Reshaping a minibinder against a Faecalibacillus transposase

An arginine on a target helix meets the starting binder through hydrogen bonds, a salt bridge and packing, beside a patch of leucines. The target is a PD-(D/E)XK nuclease family transposase from Faecalibacillus, and the binder is a 64-residue minibinder. All structures and outcomes here are computed predictions and may not reflect real binding.

Target sequence: MEEIYMNKNRENFIKYSNDLCFHHLLVENERIRTLICQELVSDRKIISIKLKNAQHYGKSYYEKKFILAIDDIGDIYNIELQSYGLNEEILVRFELYNAELLRQQVKQGEDYTSAHVVRSLIISYGHILDNAPLYKYHFRIVDDEHHIVYPFNCAEITIIQLEYINQAINEMTSFNQLMYLFKNEKTI

Starting binder sequence: MSDLFEALEGDPEKLRKLLRGMDDEQRLTVRDFVAARPRYSEETLELIEEVIKEMEKEEARRRQ

Co-folded model of the target and the binder:
């Protein structure tokens, strides 16, 4: 007889397993990588997506929560699961990642318009944006008066706040279903 | 979709019904999610794979 509430090791295992499942799914399963990245691209179908070596930030399994991938036309995807609440450093870090990934593509003197788009995705279990209670936000450079997207916008940040996923949809997309599974896999 | 976790936890008839109402990509997503989690039983994964095979056969018959 096992009781969920009294098994501290089970609670730690489940939390570790969720982070491990995220990493495993994206690292080992191209279909899932494609499914996730396709959510970030509305104007074309991704034909293939290849995993790139992620830069290691340390030896902790939590420091390896991100995935770097490149699709069939060279666009770059940086995908990270954020298990804990909002930290401004994390939000700044993703802007820095986008900038670095853009800058690395073009050497001095080369045609800057050859840079491929960089798309960062943050999937967060907790609240990550102040006063922003929606499931999905897509950030691009936008004229703040006329709401026109900056031409040749090469860097995007998408934030999924799992806390706000809505169950009222009669038919969920596979991406939203996966997000729902991530949110609701608590053992309790 | 709230019923999915209840079905995964131990209601195989409900799980089969939910899976049959999904499209192919949704079923594969549930399979891959379940397969990556040690908490789900081998029987649960086998049922998901069985439904996937059944739906593939039904689709193949419709094309003939």
């Amino acid at each position: 007889m096992e009781e969920i509430y009294m098994n501290k090791n089970r609670e730690n295992f489940i939390k570790y397993s969720n982070d491990l499942c995220f990493h495993h799914l994206l690292v080992e399963n191209e279909r899932i990588r494609t499914l996730i990245c396709q959510e970030l691209v509305s104007d074309r179908k991704i034909i293939s997506i290849k995993l790139k070596n992620a830069q290691h930030y340390g030896k902790s399994y939590y420091e390896k929560k991100f995935i770097l991938a490149i699709d069939d036309i060279g666009d770059i995807y940086n995908i990270e699961l954020q298990s804990y609440g909002l930290n401004e450093e994390i939000l700044v870090r993703f802007e820095l990642y986008n900038a670095e990934l853009l800058r690395q593509q073009v050497k001095q003197g080369e045609d800057y318009t050859s840079a491929h788009v960089v798309r960062s995705l943050i999937i967060s279990y907790g609240h990550i944006l102040d006063n922003a209670p929606l499931y999905k936000y897509h950030f691009r450079i936008v004229d703040d008066e006329h709401h026109i997207v900056y031409p040749f916008n090469c860097a995007e940040i998408t934030i999924i706040q799992l806390e706000y996923i809505n169950q009222a949809i009669n038919e969920m997309t596979s991406f939203n279903q996966l997000m729902y599974l991530f949110k609701n896999e608590k053992t309790i | 979709m709230s019923d999915l976790f209840e079905a995964l936890e131990g209601d195989p008839e409900k799980l089969r019904k939910l899976l049959r109402g999904m499209d192919d990509e949704q079923r594969l997503t549930v399979r891959d999610f379940v397969a990556a989690r040690p908490r789900y039983s081998e029987e649960t994964l086998e049922l998901i794979e069985e439904v996937i095979k059944e739906m593939e056969k039904e689709e193949a018959r419709r094309r003939q």

Each variant is made from the working design, the best so far, and its substitutions are carried forward only if it improves on that design.

The first variant is E9Q+R37N. Binder Glu9, in helix 1, has no steady contact, while loop residue Arg37 hydrogen-bonds to target Asn18, touches Cys21 and forms a salt bridge with Glu185. The predicted outcome is a gain in binding, so both substitutions stay. Gln9 remains free and Asn37 only grazes the target, but binder Leu4, Phe33 and Tyr40 gain packing. A shorter side chain at 37 may let its neighbours settle, though neither substitution is tested alone.

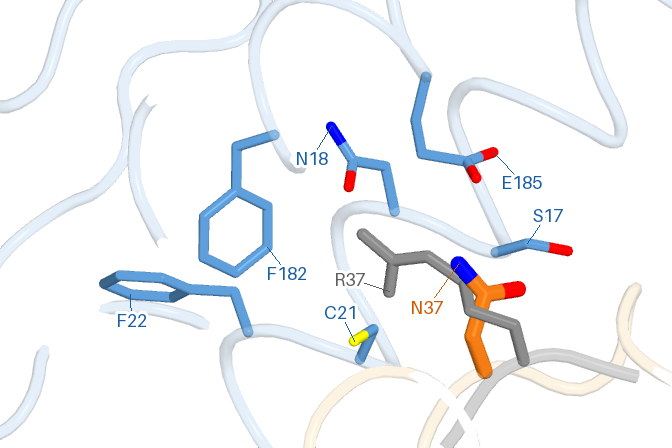
R37N near target Ser17, Asn18, Cys21 and Glu185, with the old side chain gray, the new one orange and target residues blue. Each close-up shows one of several predicted models, with close polar atoms joined by dashes; the text counts only contacts that most of the models share.

In D3S+F33W, binder Asp3 starts out brushing target Tyr180, and Phe33, in helix 3, lies against Cys21, Leu178, Leu181, Phe182 and Glu185. The result is a looser predicted binder than the working design. Ser3 has no steady partner and Trp33 loses target Leu178, so the larger ring may fit this patch less well.

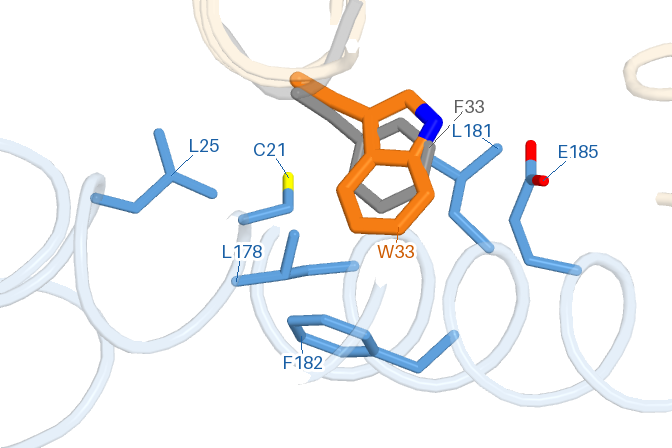
F33W among target Cys21, Leu178, Leu181 and Phe182.

F5L+F33K changes the same ring along with binder Phe5, which touches target Tyr180, Asn184, Glu185 and Ile188. The pair is expected to lower affinity greatly. The binder can no longer be placed reliably, plausibly because burying a charge among nonpolar side chains is costly.

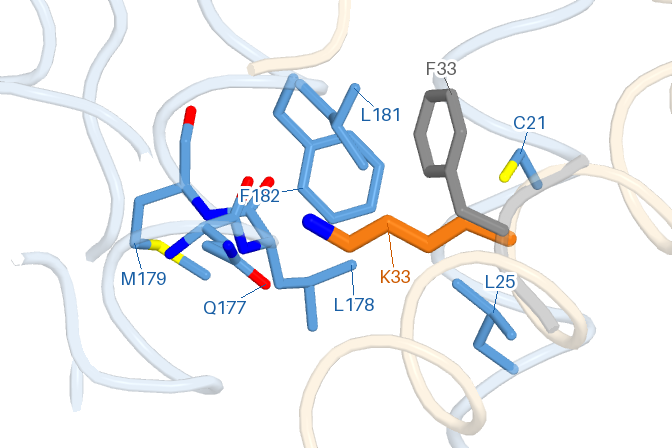
F33K, laid onto the earlier design's pose, with target Cys21, Leu181 and Phe182.

D32L replaces the helix 3 aspartate that hydrogen-bonds to target Asn29, touches Ile32 and forms a salt bridge with Arg31, the arginine introduced above. In the model, this variant reduces binding sharply. No dependable pose emerges. Leucine can make neither polar interaction, which suggests that they help anchor the helix.

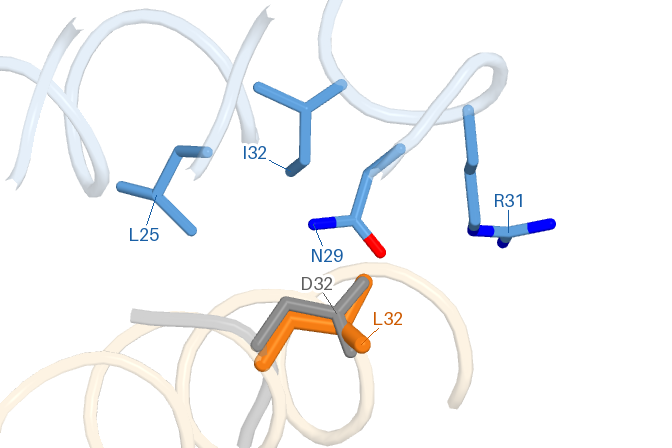
D32L beside target Asn29, Arg31 and Ile32.

R39Y alters a binder loop arginine that pairs with target Glu185 but also sits near the positive charge of Arg10. The computed outcome is a gain in binding, and Tyr39 joins the working design. It hydrogen-bonds to target Arg10 and rests on Phe13 and Ile14, while binder Asn37 gains a hydrogen bond to Asn18. Trading repulsion for aromatic packing and a polar contact probably outweighs the lost salt bridge.

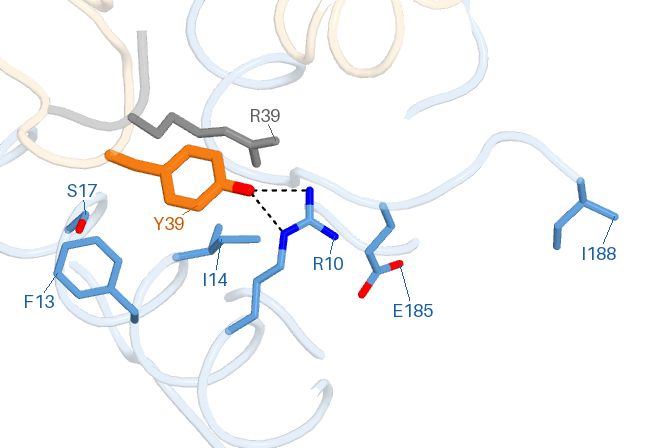
R39Y with target Arg10, Phe13, Ile14 and Glu185.

Next comes F5K+Q26F. Binder Phe5 now touches target Asn184, and Gln26, in helix 3, lies against Gln177 and hydrogen-bonds to the Met172 backbone. The resulting binder is predicted to be tighter, and both substitutions are kept. Lys5 hydrogen-bonds to the backbone of target Tyr180, Leu181 and Lys183, at a helix end. Phe26 covers target Ile169, Gln177 and Leu181, and binder Val30 also reaches Leu181. Either the helix capping or the broader nonpolar contact could be responsible.

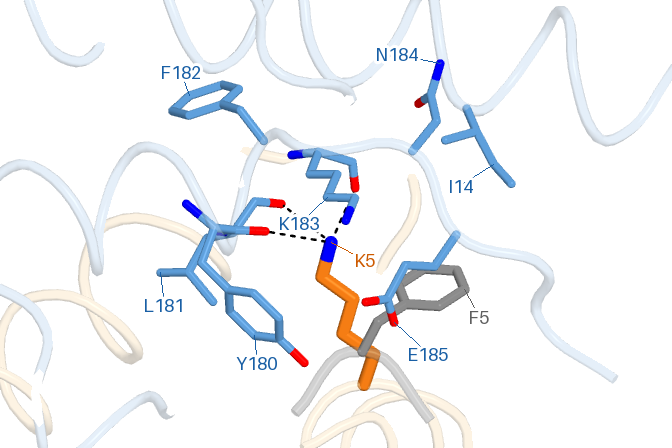
F5K near target Tyr180, Leu181, Lys183 and Asn184.

K5I+T29I removes that lysine and binder Thr29, which hydrogen-bonds to target Arg31 and touches Leu178. These substitutions are expected to lower affinity steeply. The binder shifts, with Ile5 against target Asn184, Glu185 and Ile188, and Ile29 against Ser174 and Leu178. Neither new side chain can hydrogen-bond, which may let the binder slip.

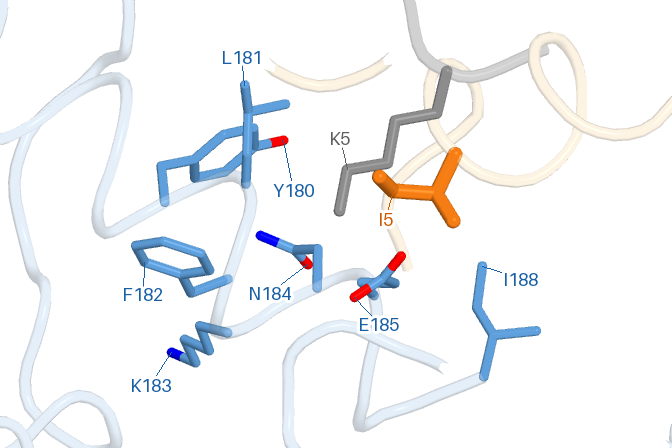
K5I with target Leu181, Asn184, Glu185 and Ile188.

M1I+F26I changes binder Met1, which holds target Tyr180 by packing and a backbone hydrogen bond, and Phe26, on Ile169, Gln177 and Leu181. The variant greatly reduces modelled binding. The binder adopts a different pose, where Ile1 has no steady contact and Ile26 touches target Gln177, Leu178 and Leu181. Isoleucine may lack the reach to cover Ile169.

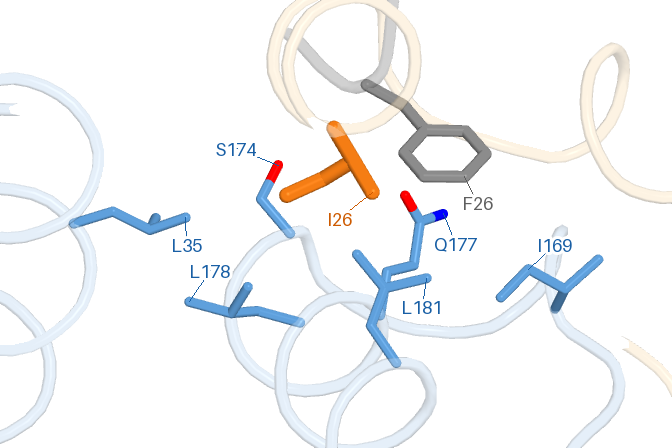
F26I among target Ile169, Gln177, Leu178 and Leu181.

D32Y+Y39G replaces binder Asp32, the partner of target Asn29 and Arg31, and Tyr39, which lies on Arg10, Phe13 and Ile14. The predicted outcome is a large loss of binding. In a shifted pose, Tyr32 merely leans on target Asn29, and Gly39 hardly reaches Arg10 and Ile14. Losing the salt bridge and losing the loop's ring probably both contribute.

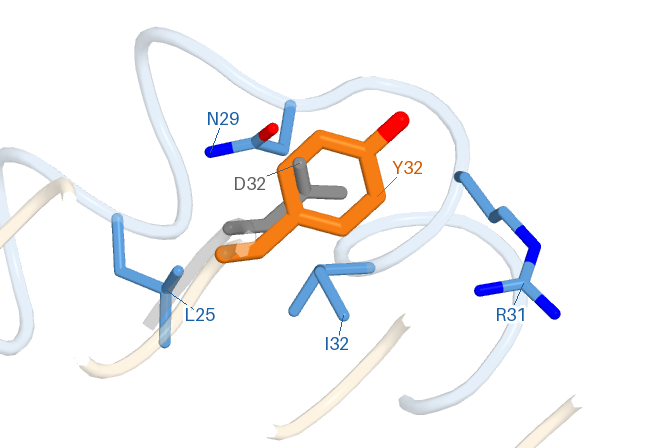
D32Y beside target Leu25, Asn29 and Arg31.

F33L+P38Y alters binder Phe33, seated on target Cys21, Leu181 and Phe182, and loop residue Pro38, on Ser17 and Leu20. This gives a far looser binder in the prediction. The pose moves, Leu33 loses target Cys21 and Phe182, and Tyr38 meets Phe13. Leucine may underfill the patch, and removing proline may loosen the loop.

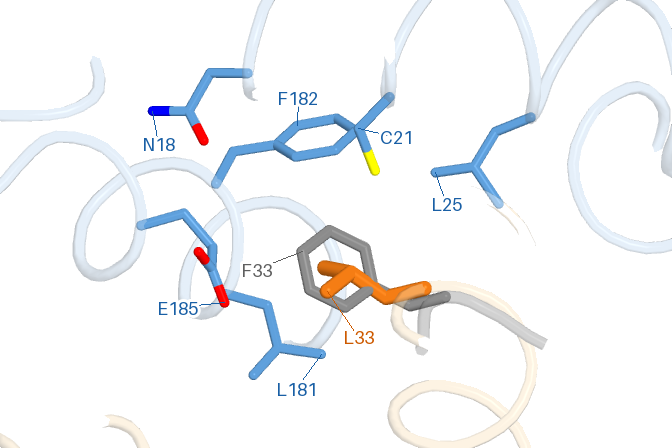
F33L with target Cys21, Leu181, Phe182 and Glu185.

E6Y changes a helix 1 glutamate with no lasting target contact. It is expected to leave affinity about the same, and is not kept. Tyr6 reaches target Thr187 and Ile188, but packing at the very end of that chain may be worth little.

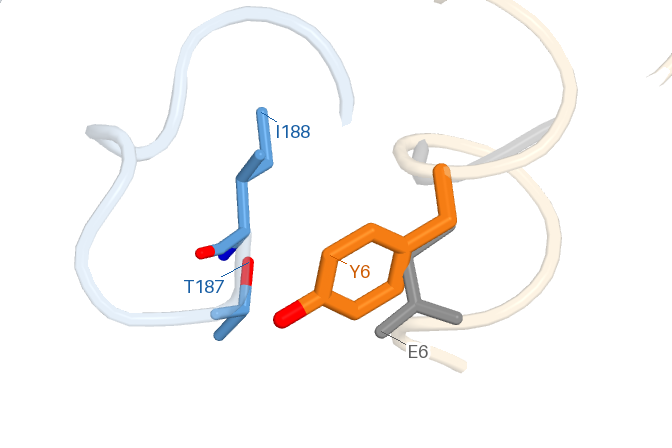
E6Y next to target Thr187 and Ile188.

K5M+Q9H replaces binder Lys5, bonded to the target backbone around Leu181, and Gln9, which grazes Arg10. The variant reduces predicted binding. His9 has no steady contact, while Met5 settles on target Asn184, Glu185 and Ile188 as the pose shifts. This echoes Ile5, hinting that a nonpolar side chain here draws the binder out of position.

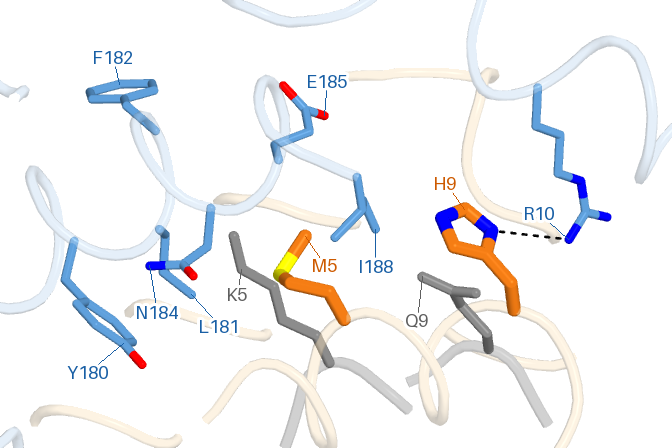
K5M+Q9H with target Arg10, Asn184, Glu185 and Ile188.

F26I+V30F changes two helix 3 residues that share target Leu181, with Phe26 also touching Ile169 and Gln177. The computed outcome is a large loss of binding. Phe30 still meets target Leu181, but the binder shifts and Ile26 touches only Ser174 and Gln177. A ring one turn along apparently cannot stand in for the ring at 26.

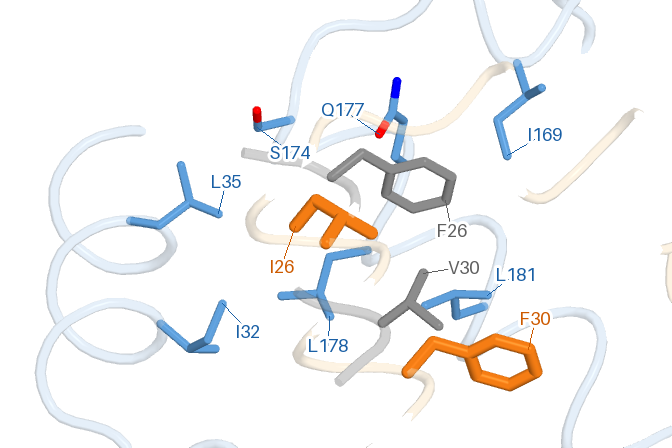
F26I+V30F among target Ile169, Ser174, Gln177 and Leu181.

M1R+Y39H replaces binder Met1, on target Tyr180, and Tyr39, on Arg10, Phe13, Ile14 and Ser17. The resulting binder is modelled as much looser. Arg1 finds no steady partner, and His39 keeps only target Ile14 and Ser17. The smaller ring may fall short of Arg10 and Phe13, though losing Met1 could also matter.

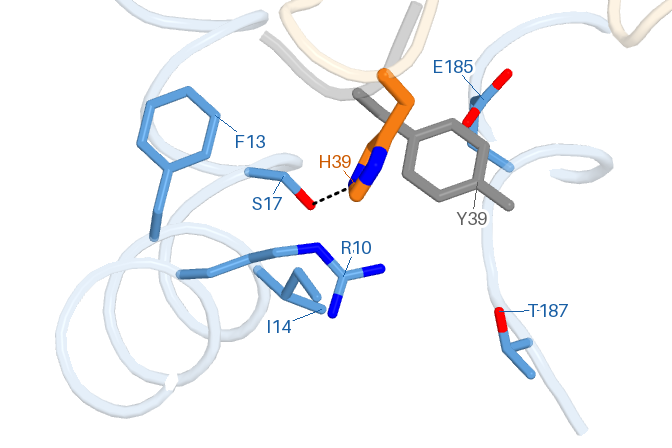
Y39H near target Arg10, Phe13, Ile14 and Ser17.

L4F enlarges a helix 1 leucine in faint contact with target Tyr180 and Leu181. Affinity is expected to stay essentially intact, so Leu4 remains. Phe4 presses on both residues, but binder Lys5 and Phe26 lose their packing against Leu181, so gains and losses may cancel.

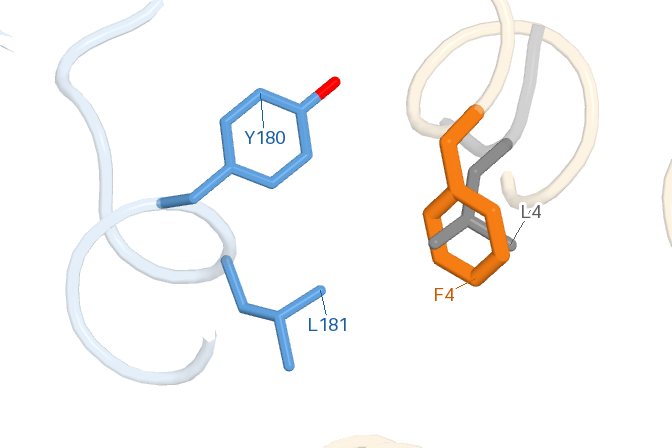
L4F beside target Tyr180 and Leu181.

K5L+L28V changes binder Lys5, at the target helix end, and Leu28, which skims target Arg31. The variant cuts predicted binding sharply. Val28 touches that arginine, while Leu5 moves onto target Asn184, Glu185 and Ile188. As with isoleucine and methionine at 5, the pose shifts and binder Phe33 loses target Cys21, suggesting a shared cause, although each came with a second substitution.

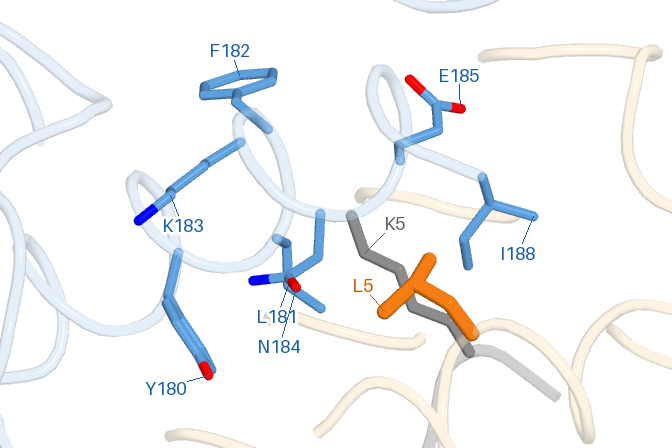
K5L with target Leu181, Asn184, Glu185 and Ile188.

K5E reverses the charge of the binder lysine bonded to the backbone of target Tyr180, Leu181 and Lys183. The predicted outcome is no real change in binding, and Lys5 stays. Glu5 touches target Lys186, and binder Ser2 hydrogen-bonds to Tyr180 as Met1 gives up its own bond there. The lysine's hydrogen bonds thus seem dispensable, and polarity may matter more than the sign of the charge.

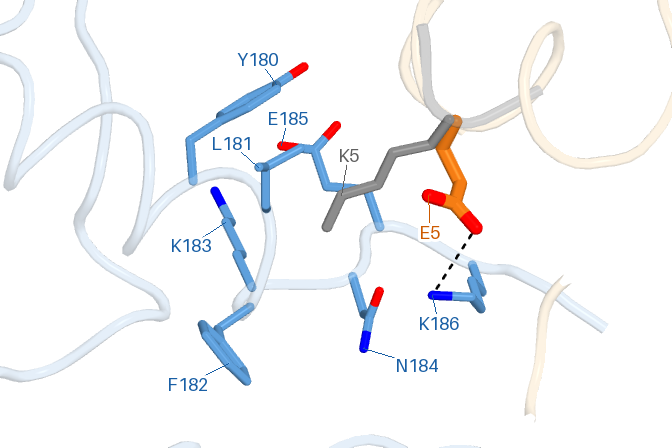
K5E near target Tyr180, Lys183 and Lys186.

F26Y+T29A adds a hydroxyl to the binder ring on target Ile169, Gln177 and Leu181, and trims the threonine that contacts Arg31 and Leu178. The result is a far looser predicted binder. With no trustworthy pose, contacts cannot explain the loss, though a buried hydroxyl or a missing hydrogen bond might.

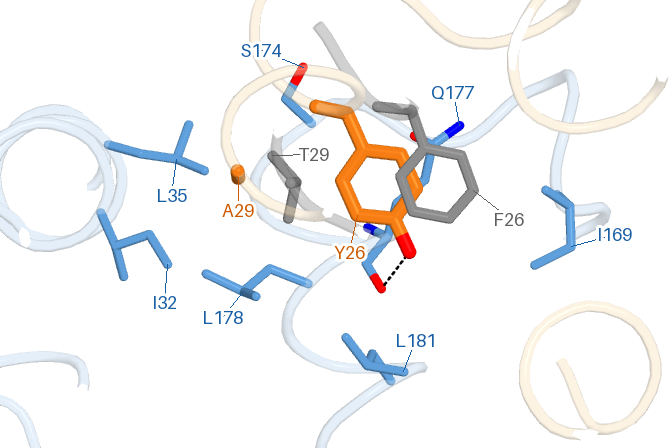
F26Y+T29A with target Ile169, Gln177, Leu178 and Leu181.

The best design overall carries F5K+E9Q+Q26F+R37N+R39Y and is predicted to bind far better than the starting one.

Final binder sequence: MSDLKEALQGDPEKLRKLLRGMDDEFRLTVRDFVAANPYYSEETLELIEEVIKEMEKEEARRRQ

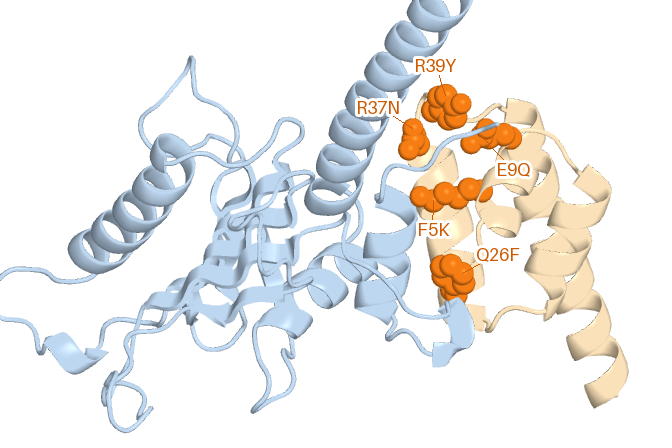
The final complex, with the target pale blue, the binder pale orange and side chains that differ from the start as orange spheres.

Against this target, the predictions favor an interface carried by binder helix 3 and the following loop. They favor phenylalanines at 26 and 33 over the nonpolar surface around target Leu181, Asp32 and Thr29 as polar partners for target Arg31, and Tyr39 against target Arg10, Phe13 and Ile14. Asp32 and Tyr39 have the clearest support, since each is tested by a single substitution. Paired changes also point to keeping binder Met1, Val30, Asn37 and Pro38, and position 5 appears to suit a charged side chain of either sign. The predictions argue against nonpolar replacements at 5 or 32, resizing or adding polarity to the two phenylalanines, and shrinking the ring at 39, while extra aromatic packing from 4 or 6 brings no expected gain.